The target was UPF0502 protein Acid_1185 from Solibacter usitatus.

Target sequence: MDWQLDAAELRVLGALMEKEATTPDYYPMSLNALVNACNQKSNREPVVNFDEETVETALHELRAKGLSSRISGESRVPKHEQRFVEKFNLGRREAAVMCVLMLRGPQTVGELRGRTERIFTFDDLEGVESTLQRLAEIGFVKKLPRQTGYKEQRWAQLLAGDIEVAEEAAPAMMERGASDRDRIAALEEEVAELKRAFEQFRRNFE

Starting minibinder: MDVEKILRKFGFTDEEIAEILKLIANADDDGDDYRRLRRRYYREFMRRYYARMRHSKDDDDDAFRLLQYLRYLARRR

A model of the two together, with the target as the first chain:
């Protein structure tokens, strides 16, 4: 990836993904609703108090990265939605795990199972682990070194190189050279193939 | 992927399915009526999808990918 998300961008993106899955009747979201969602006291680690300017700046940056869309229709109030899942062709399990990691920071496998339940219900910890391995293969998460005083290792998202991991020495930032470019190119080819398949499919119905 | 089968699974009528398939087939048509209908059907599918799948252990990746494609159609210009 040629970009990194800051803390506000992560929170905004995670909140959009969460509300799409949990309250779709109120999605896409106005700026005011999104500020309130970012600042919730529940299901957020840390709890924050972002103002409208902070969230609006984060939305601007997310749009520039192709991770958000601003929708200006008949409504006088612009609405916002995430494009992250589509851009990287994530499955439902992957989207649920990334959502929780964006909103709460590093998590154990057990915590992820519990905290994704309202988005996607995993049958067992093995399903969560397998999802994390797939996300690690595309470079979106990593398992953190074990910290003294904790029985289980945590997983962290890699979308923001400036996220602090209080339990360990700072891991290498999400700096990716040719490997990231190659992976993005492969994902872009997969998306293009899906689009071509849909267009061919459509012509068969014409 | 069987788009018609997916749409029936989510409760769309034969008439709605025919309209959605026509919108997909005419994705390059930028008329205001087509654009408005694409947005309407995307929102309706999204609502039904998340209502059904929120508590489901059913791993229907084809339906999730159809949701992403309908969003793409509704948002492109």
């Amino acid at each position: 990836m040629d970009w990194q998300l800051d803390a506000a961008e992560l929170r905004v993106l995670g909140a959009l993904m969460e509300k799409e899955a949990t309250t779709p009747d109120y999605y896409p979201m106005s700026l005011n609703a999104l500020v309130n969602a970012c600042n919730q006291k529940s299901n957020r680690e840390p709890v924050v108090n972002f103002d409208e300017e902070t969230v609006e700046t984060a939305l601007h940056e997310l749009r520039a990265k192709g991770l958000s869309s601003r929708i200006s229709g008949e409504s006088r109030v612009p609405k916002h939605e995430q494009r992250f899942v589509e851009k990287f062709n994530l499955g439902r399990r992957e989207a649920a795990v990334m959502c929780v990691l964006m909103l709460r920071g590093p998590q154990t496998v057990g915590e992820l199972r519990g905290r994704t339940e309202r988005i996607f219900t995993f049958d067992d910890l093995e399903g969560v682990e397998s999802t994390l391995q797939r996300l690690a293969e595309i470079g979106f998460v990593k398992k953190l070194p074990r910290q003294t005083g904790y029985k289980e290792q945590r997983w962290a998202q890699l979308l923001a190189g400036d996220i602090e991991v209080a339990e360990e020495a700072a891991p290498a930032m999400m700096e990716r050279g040719a490997s990231d470019r190659d992976r993005i190119a492969a994902l872009e080819e997969e998306v293009a193939e899906l689009k071509r398949a849909f267009e061919q499919f459509r012509r068969n119905f014409e | 992927m069987d788009v018609e089968k997916i749409l029936r699974k989510f409760g769309f009528t034969d008439e709605e399915i025919a309209e959605i398939l026509k919108l997909i087939a005419n994705a390059d048509d930028d008329g205001d009526d087509y654009r408005r209908l694409r947005r309407r059907y995307y929102r309706e599918f999204m609502r039904r999808y998340y209502a059904r799948m929120r508590h489901s252990k059913d791993d229907d990746d084809d339906a999730f990918r159809l949701l992403q494609y309908l969003r793409y159609l509704a948002r492109r210009r």

All structures and changes in binding described here were computed predictions, not measurements.

The first step changed the binder's alanine 25 to aspartate, aspartate 28 to tryptophan, methionine 46 to phenylalanine and arginine 75 to glutamine. Ala25 and Asp28 had no lasting target contact. Met46, in helix 3, grazed the target's Pro24 and Tyr27, while Arg75, in helix 4, lay against its Ile71 and formed a salt bridge with its Glu81. The variant ranked far lower and could not be placed reliably on the target. Losing the salt bridge may have contributed, though any of the substitutions could have mattered.

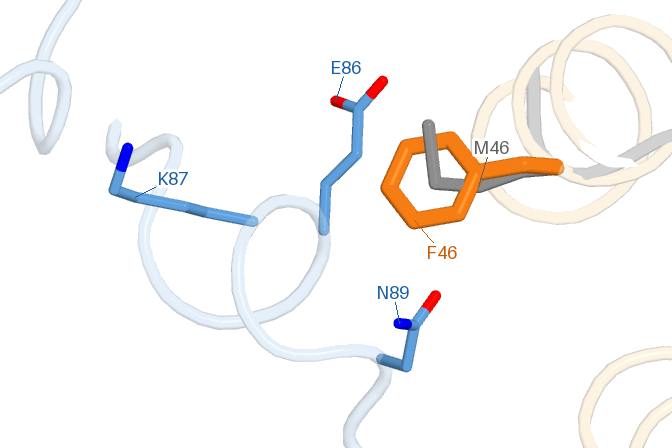
Methionine 46 to phenylalanine, with the old side chain in gray, the new one in orange and the target's Glu86, Lys87 and Asn89 in blue. Throughout, dashed lines are the polar contacts of just the one model drawn; only those that persist from model to model count as bonds in the text.

Step two changed aspartate 58 to glutamate, glutamine 68 to asparagine and tyrosine 72 to arginine. Gln68 had rested on the target's Val85 and Glu86, while Asp58 and Tyr72 only brushed its Arg92 and Glu86, respectively. This was a poorer predicted binder, with an uncertain position on the target. The shorter asparagine perhaps reached Val85 less well.

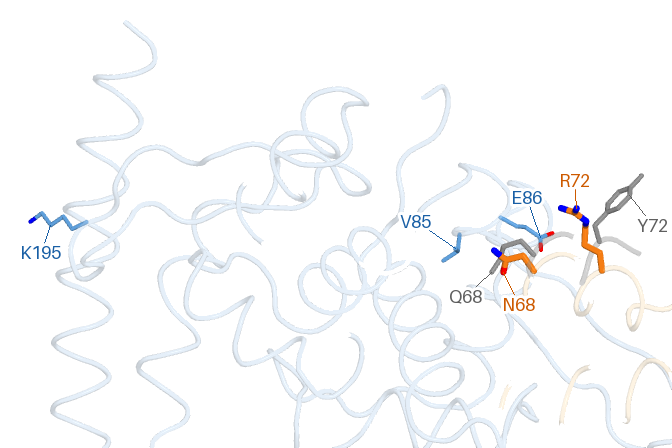
Glutamine 68 to asparagine and tyrosine 72 to arginine, with the target's Val85, Glu86 and Lys195.

Step three changed only arginine 43 to histidine, at a helix 3 position without a stable target contact. The substitution was predicted to diminish binding. No dependable binding mode emerged, and the contacts offered no explanation.

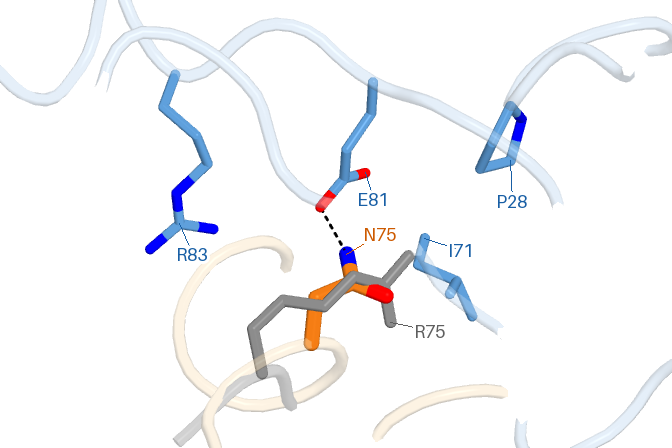
Arginine 75 to asparagine, with the target's Pro28, Ile71, Glu81 and Arg83.

A correction to the order: that lone histidine substitution was step four. Step three changed tyrosine 50 to asparagine, arginine 54 to leucine, serine 56 to leucine and arginine 75 to asparagine. Tyr50 had hydrogen-bonded to the target's Glu20 and covered its Ala21 and Pro24, Arg75 had paired with its Glu81, and the other two made only glancing contacts. The result was expected to be a far weaker binder and had no reliable placement. Asparagine probably could not replace the broad tyrosine ring, though this was not tested alone.

Since step four, arginine 43 to histidine, also ranked lower, the starting design remained the parent sequence, the best design so far and the basis for the next step.

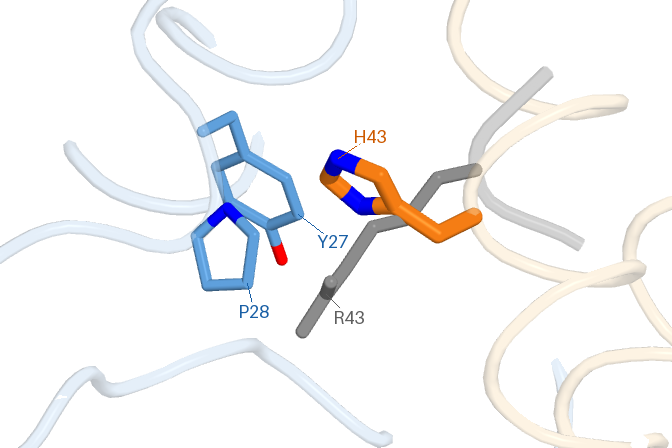
Arginine 43 to histidine, with the target's Tyr27 and Pro28.

Step five combined arginine 39 to methionine, arginine 43 to histidine, arginine 71 to glycine and tyrosine 72 to arginine. Arg39 and Arg43 had no steady partners. Arg71 had formed a salt bridge with the target's Glu20 and leaned on its Glu81, and Tyr72 had skimmed its Glu86. The design ranked far higher and became the parent sequence.

The binder shifted on the target. Met39 settled against the target's Ile71, His43 met its Pro28 and hydrogen-bonded to its Glu81, and Arg72 lay along its Glu86. The unchanged Met46 now reached the target's Glu20, while Arg65 lost a hydrogen bond to its Asn89. Removing the long side chain at position 71 may have allowed this new seating. Both His43 and Arg72 had appeared in poorer designs, which suggests that their value depended on their neighbors.

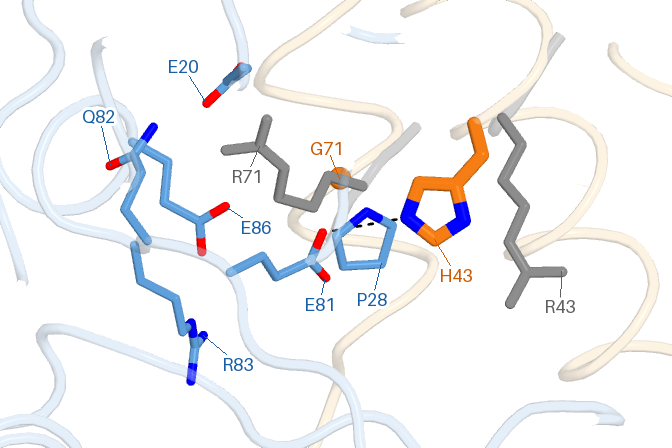
Arginine 71 to glycine and arginine 43 to histidine, with the target's Glu20, Pro28, Glu81 and Glu86.

In step six the substitution was tyrosine 42 to arginine, where the old ring had just grazed the target's Glu81. Predicted binding was about the same, and the parent sequence stayed. Arg42 formed a salt bridge with Glu81, but the binder's His43 lost its hydrogen bond to that residue, so gains and losses may have canceled.

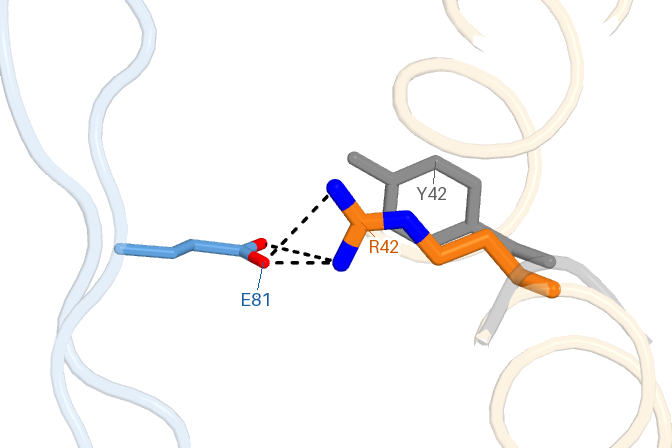
Tyrosine 42 to arginine, with the target's Glu81.

Step seven changed arginine 77 to aspartate at the binder's C-terminus, which had no lasting target contact. It ranked slightly higher and was carried forward. Asp77 found no partner either, although the binder's Arg65 regained its hydrogen bond to the target's Asn89. Any benefit was probably indirect.

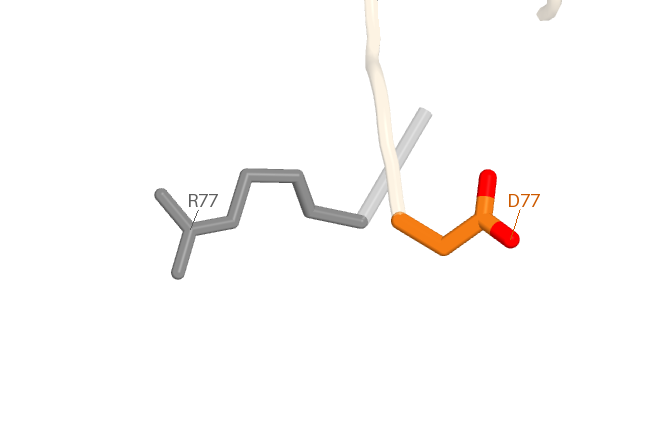
Arginine 77 to aspartate, with no target residue close enough to show.

Step eight changed histidine 55 to aspartate, arginine 65 to valine and arginine 75 to histidine. His55 had no steady contact, and Arg65 held the bond to the target's Asn89. Arg75 now bridged the target's Glu81 and Glu86 but also sat near its positively charged Arg83. Together the substitutions were predicted to boost binding, and all three entered the parent sequence.

His75 hydrogen-bonded to both glutamates and rested against Arg83, while Asp55 and Val65 made no stable target contacts. A mostly neutral histidine plausibly satisfied the acids without repelling the arginine. Elsewhere, the binder's Tyr49 gained a hydrogen bond to the target's Arg92 and Asp61 a salt bridge to its Arg93, so the credit could not go to His75 alone.

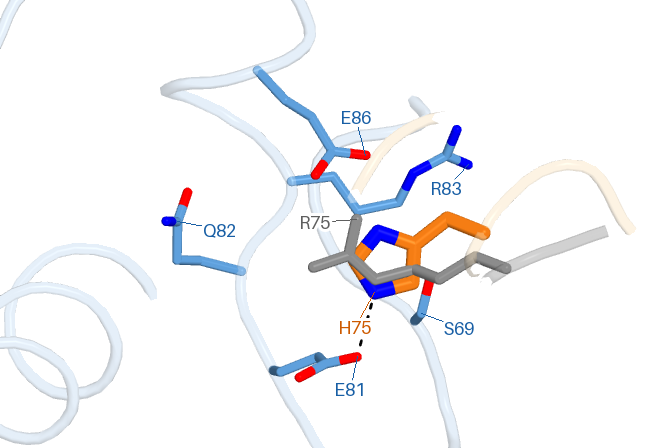
Arginine 75 to histidine, with the target's Glu81, Arg83 and Glu86.

Step nine changed methionine 39 to leucine, glutamine 68 to asparagine and glycine 71 to glutamine. Met39 had touched the target's Ile71 and Gln68 its Val85 and Glu86, while Gly71 scarcely reached Glu86. The variant was a poorer predicted binder. Leu39 kept the Ile71 contact and Gln71 bonded to the backbone of the target's Gln82, but Asn68 lost Val85, and the binder's Tyr50 lost its hydrogen bond to the target's Glu20. The new contacts apparently did not repay those losses.

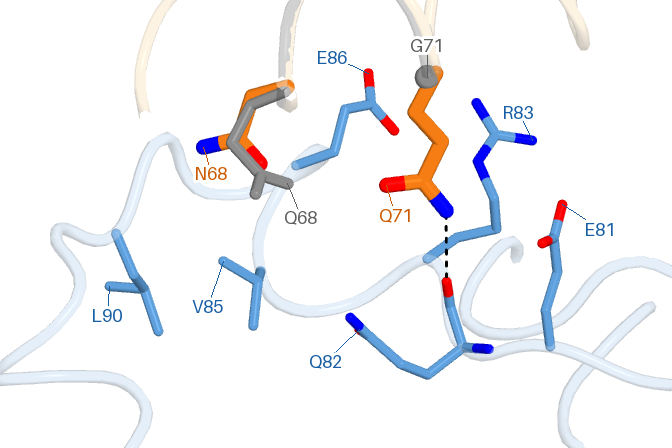
Glutamine 68 to asparagine and glycine 71 to glutamine, with the target's Gln82, Arg83, Val85 and Glu86.

Step ten changed methionine 39 to arginine, tyrosine 49 to glutamine and arginine 72 to lysine. The old residues had engaged the target's Ile71, Arg92 and Glu86, respectively, with Arg72 bonding to the Glu86 backbone. This design ranked far lower, and its placement was uncertain. A charge beside the hydrophobic Ile71 and the loss of two hydrogen bonds were plausible causes.

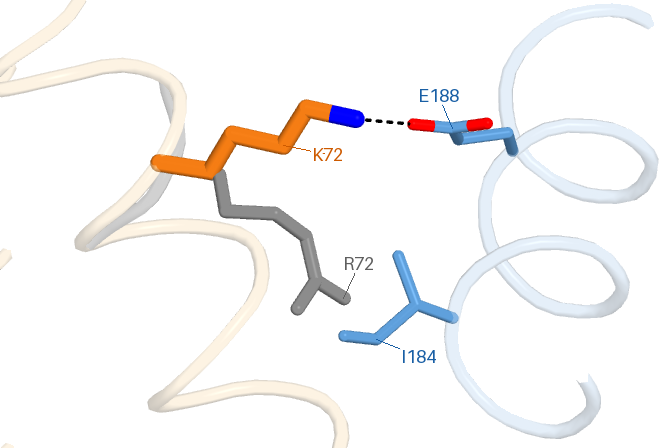
Arginine 72 to lysine, with the target's Ile184 and Glu188.

Step eleven changed methionine 53 to glutamate, where the methionine had lain against the target's Arg92. The ranking hardly moved, and the substitution was not kept. Despite its opposite charge, Glu53 made no steady contact with Arg92. The binder's Tyr50 and Arg54 touched that residue instead, perhaps compensating.

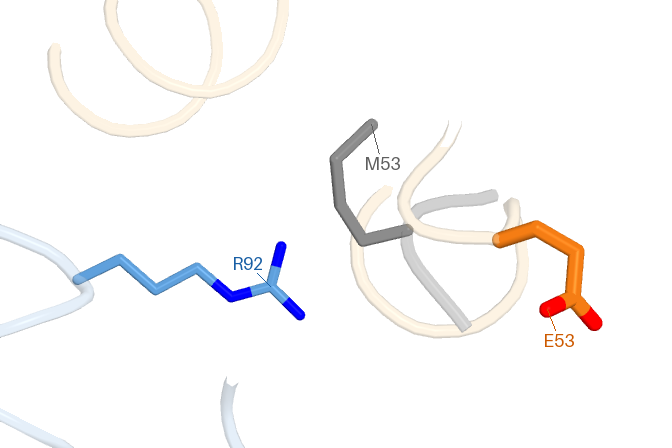
Methionine 53 to glutamate, with the target's Arg92.

Step twelve changed histidine 43 to arginine, arginine 72 to tyrosine and histidine 75 to arginine, restoring three starting residues. The outgoing side chains had supplied hydrogen bonds to the target's Glu81 and Glu86. The variant was expected to be a far weaker binder and lacked a convincing binding mode, suggesting that this polar network mattered as a group.

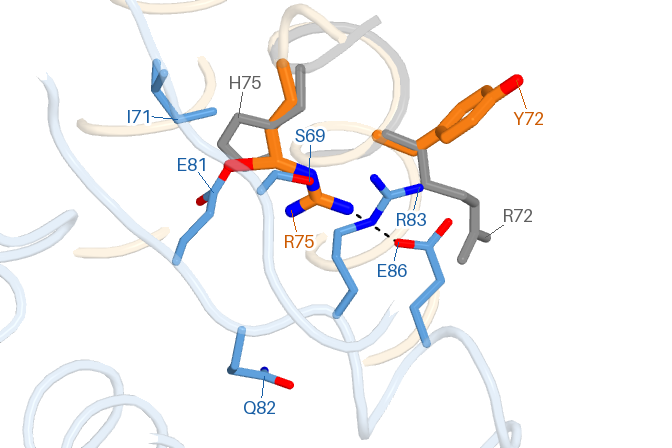
Histidine 75 to arginine and arginine 72 to tyrosine, with the target's Glu81, Arg83 and Glu86.

Step thirteen changed arginine 47 to threonine, tyrosine 49 to glutamine, phenylalanine 64 to glutamate and arginine 72 to tyrosine. Arg47 had contacted the target's Pro24, Tyr49 its Arg92 and Arg72 its Glu86, while Phe64 nestled against its Val85, Gly91 and Arg92. It was a far poorer predicted binder, with no trustworthy placement. Among several possible causes, a carboxylate probably suited the site of the phenyl ring badly.

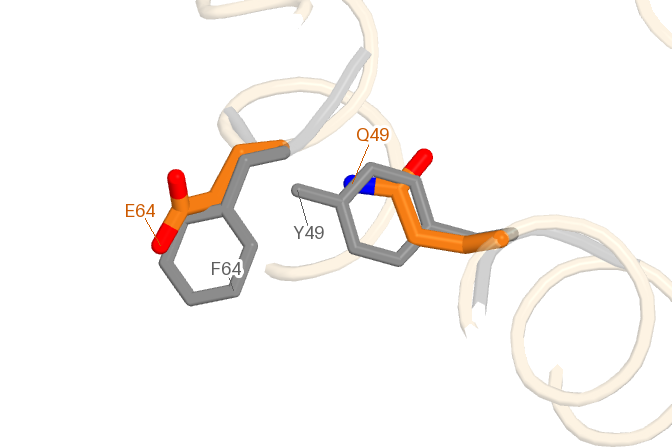
Phenylalanine 64 to glutamate and tyrosine 49 to glutamine, with no target residue close enough to show.

Step fourteen changed histidine 43 to leucine, methionine 46 to arginine, arginine 47 to methionine and aspartate 61 to tyrosine. On the target, His43 had met Pro28 and Glu81, Met46 Glu20 and Tyr27, Arg47 Pro24, and Asp61 Arg93. The set was predicted to diminish binding greatly, and the complex was poorly defined. Leucine could not keep the hydrogen bond, nor tyrosine the salt bridge, and either loss may have contributed.

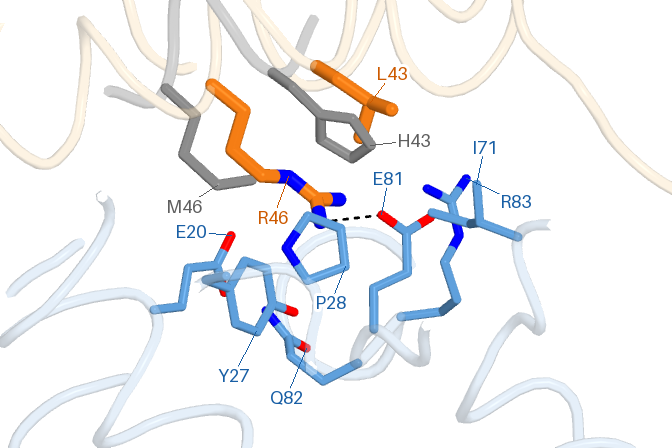
Methionine 46 to arginine and histidine 43 to leucine, with the target's Glu20, Tyr27, Pro28 and Glu81.

Step fifteen changed histidine 43 to arginine, aspartate 59 to isoleucine, glycine 71 to isoleucine and histidine 75 to arginine. Both histidines had bonded to the target's Glu81, Asp59 had paired with its Arg92 and Arg93, and Gly71 had brushed its Glu86. The design ranked far lower and could not be positioned reliably. Lost polar contacts and added bulk at position 71 were both possible reasons.

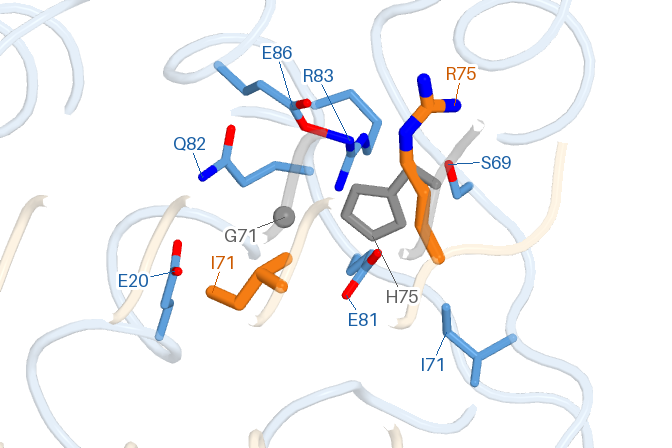
Histidine 75 to arginine and glycine 71 to isoleucine, with the target's Glu20, Glu81, Arg83 and Glu86.

The best design came from step eight and ranked far higher than the start, with a confidently predicted interface. It carried Met39, His43, Gly71 and Arg72 from step five, Asp77 from step seven, and Asp55, Val65 and His75 from step eight.

Final sequence: MDVEKILRKFGFTDEEIAEILKLIANADDDGDDYRRLRMRYYHEFMRRYYARMRDSKDDDDDAFVLLQYLGRLAHRD

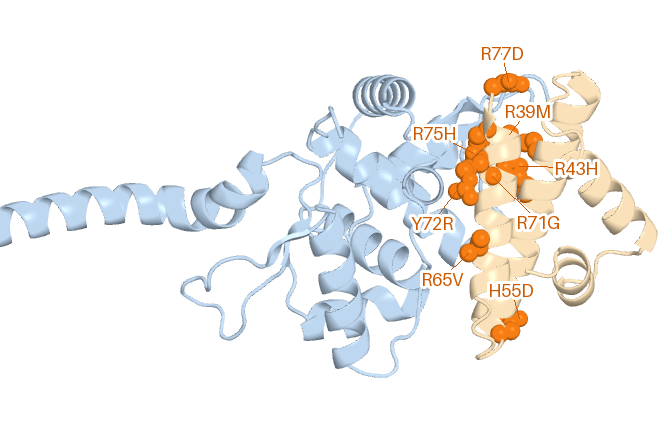
The final complex, with the target in pale blue, the binder in pale orange and the side chains that differ from the start as orange spheres.

The predictions favored an interface carried by binder helices 3 and 4. On helix 3, that meant a hydrophobic residue at 39 for the target's Ile71, histidine at 43 for its Pro28 and Glu81, Met46 and Tyr50 around its Glu20, and Tyr49 for its Arg92. Acidic residues at binder positions 59 and 61 complemented the target's Arg92 and Arg93. On helix 4, the favored set was an aromatic ring at 64 and glutamine at 68 over the target's Val85, glycine at 71, arginine at 72 for its Glu86, and histidine at 75 among its Glu81, Arg83 and Glu86.

Designs that restored arginine at 39, 43 or 75, shortened Gln68, enlarged Gly71 or replaced the aromatics at 49, 50 or 64 with polar residues all ranked lower. Those substitutions came in groups, so the predictions support this arrangement as a whole more firmly than any one residue in it.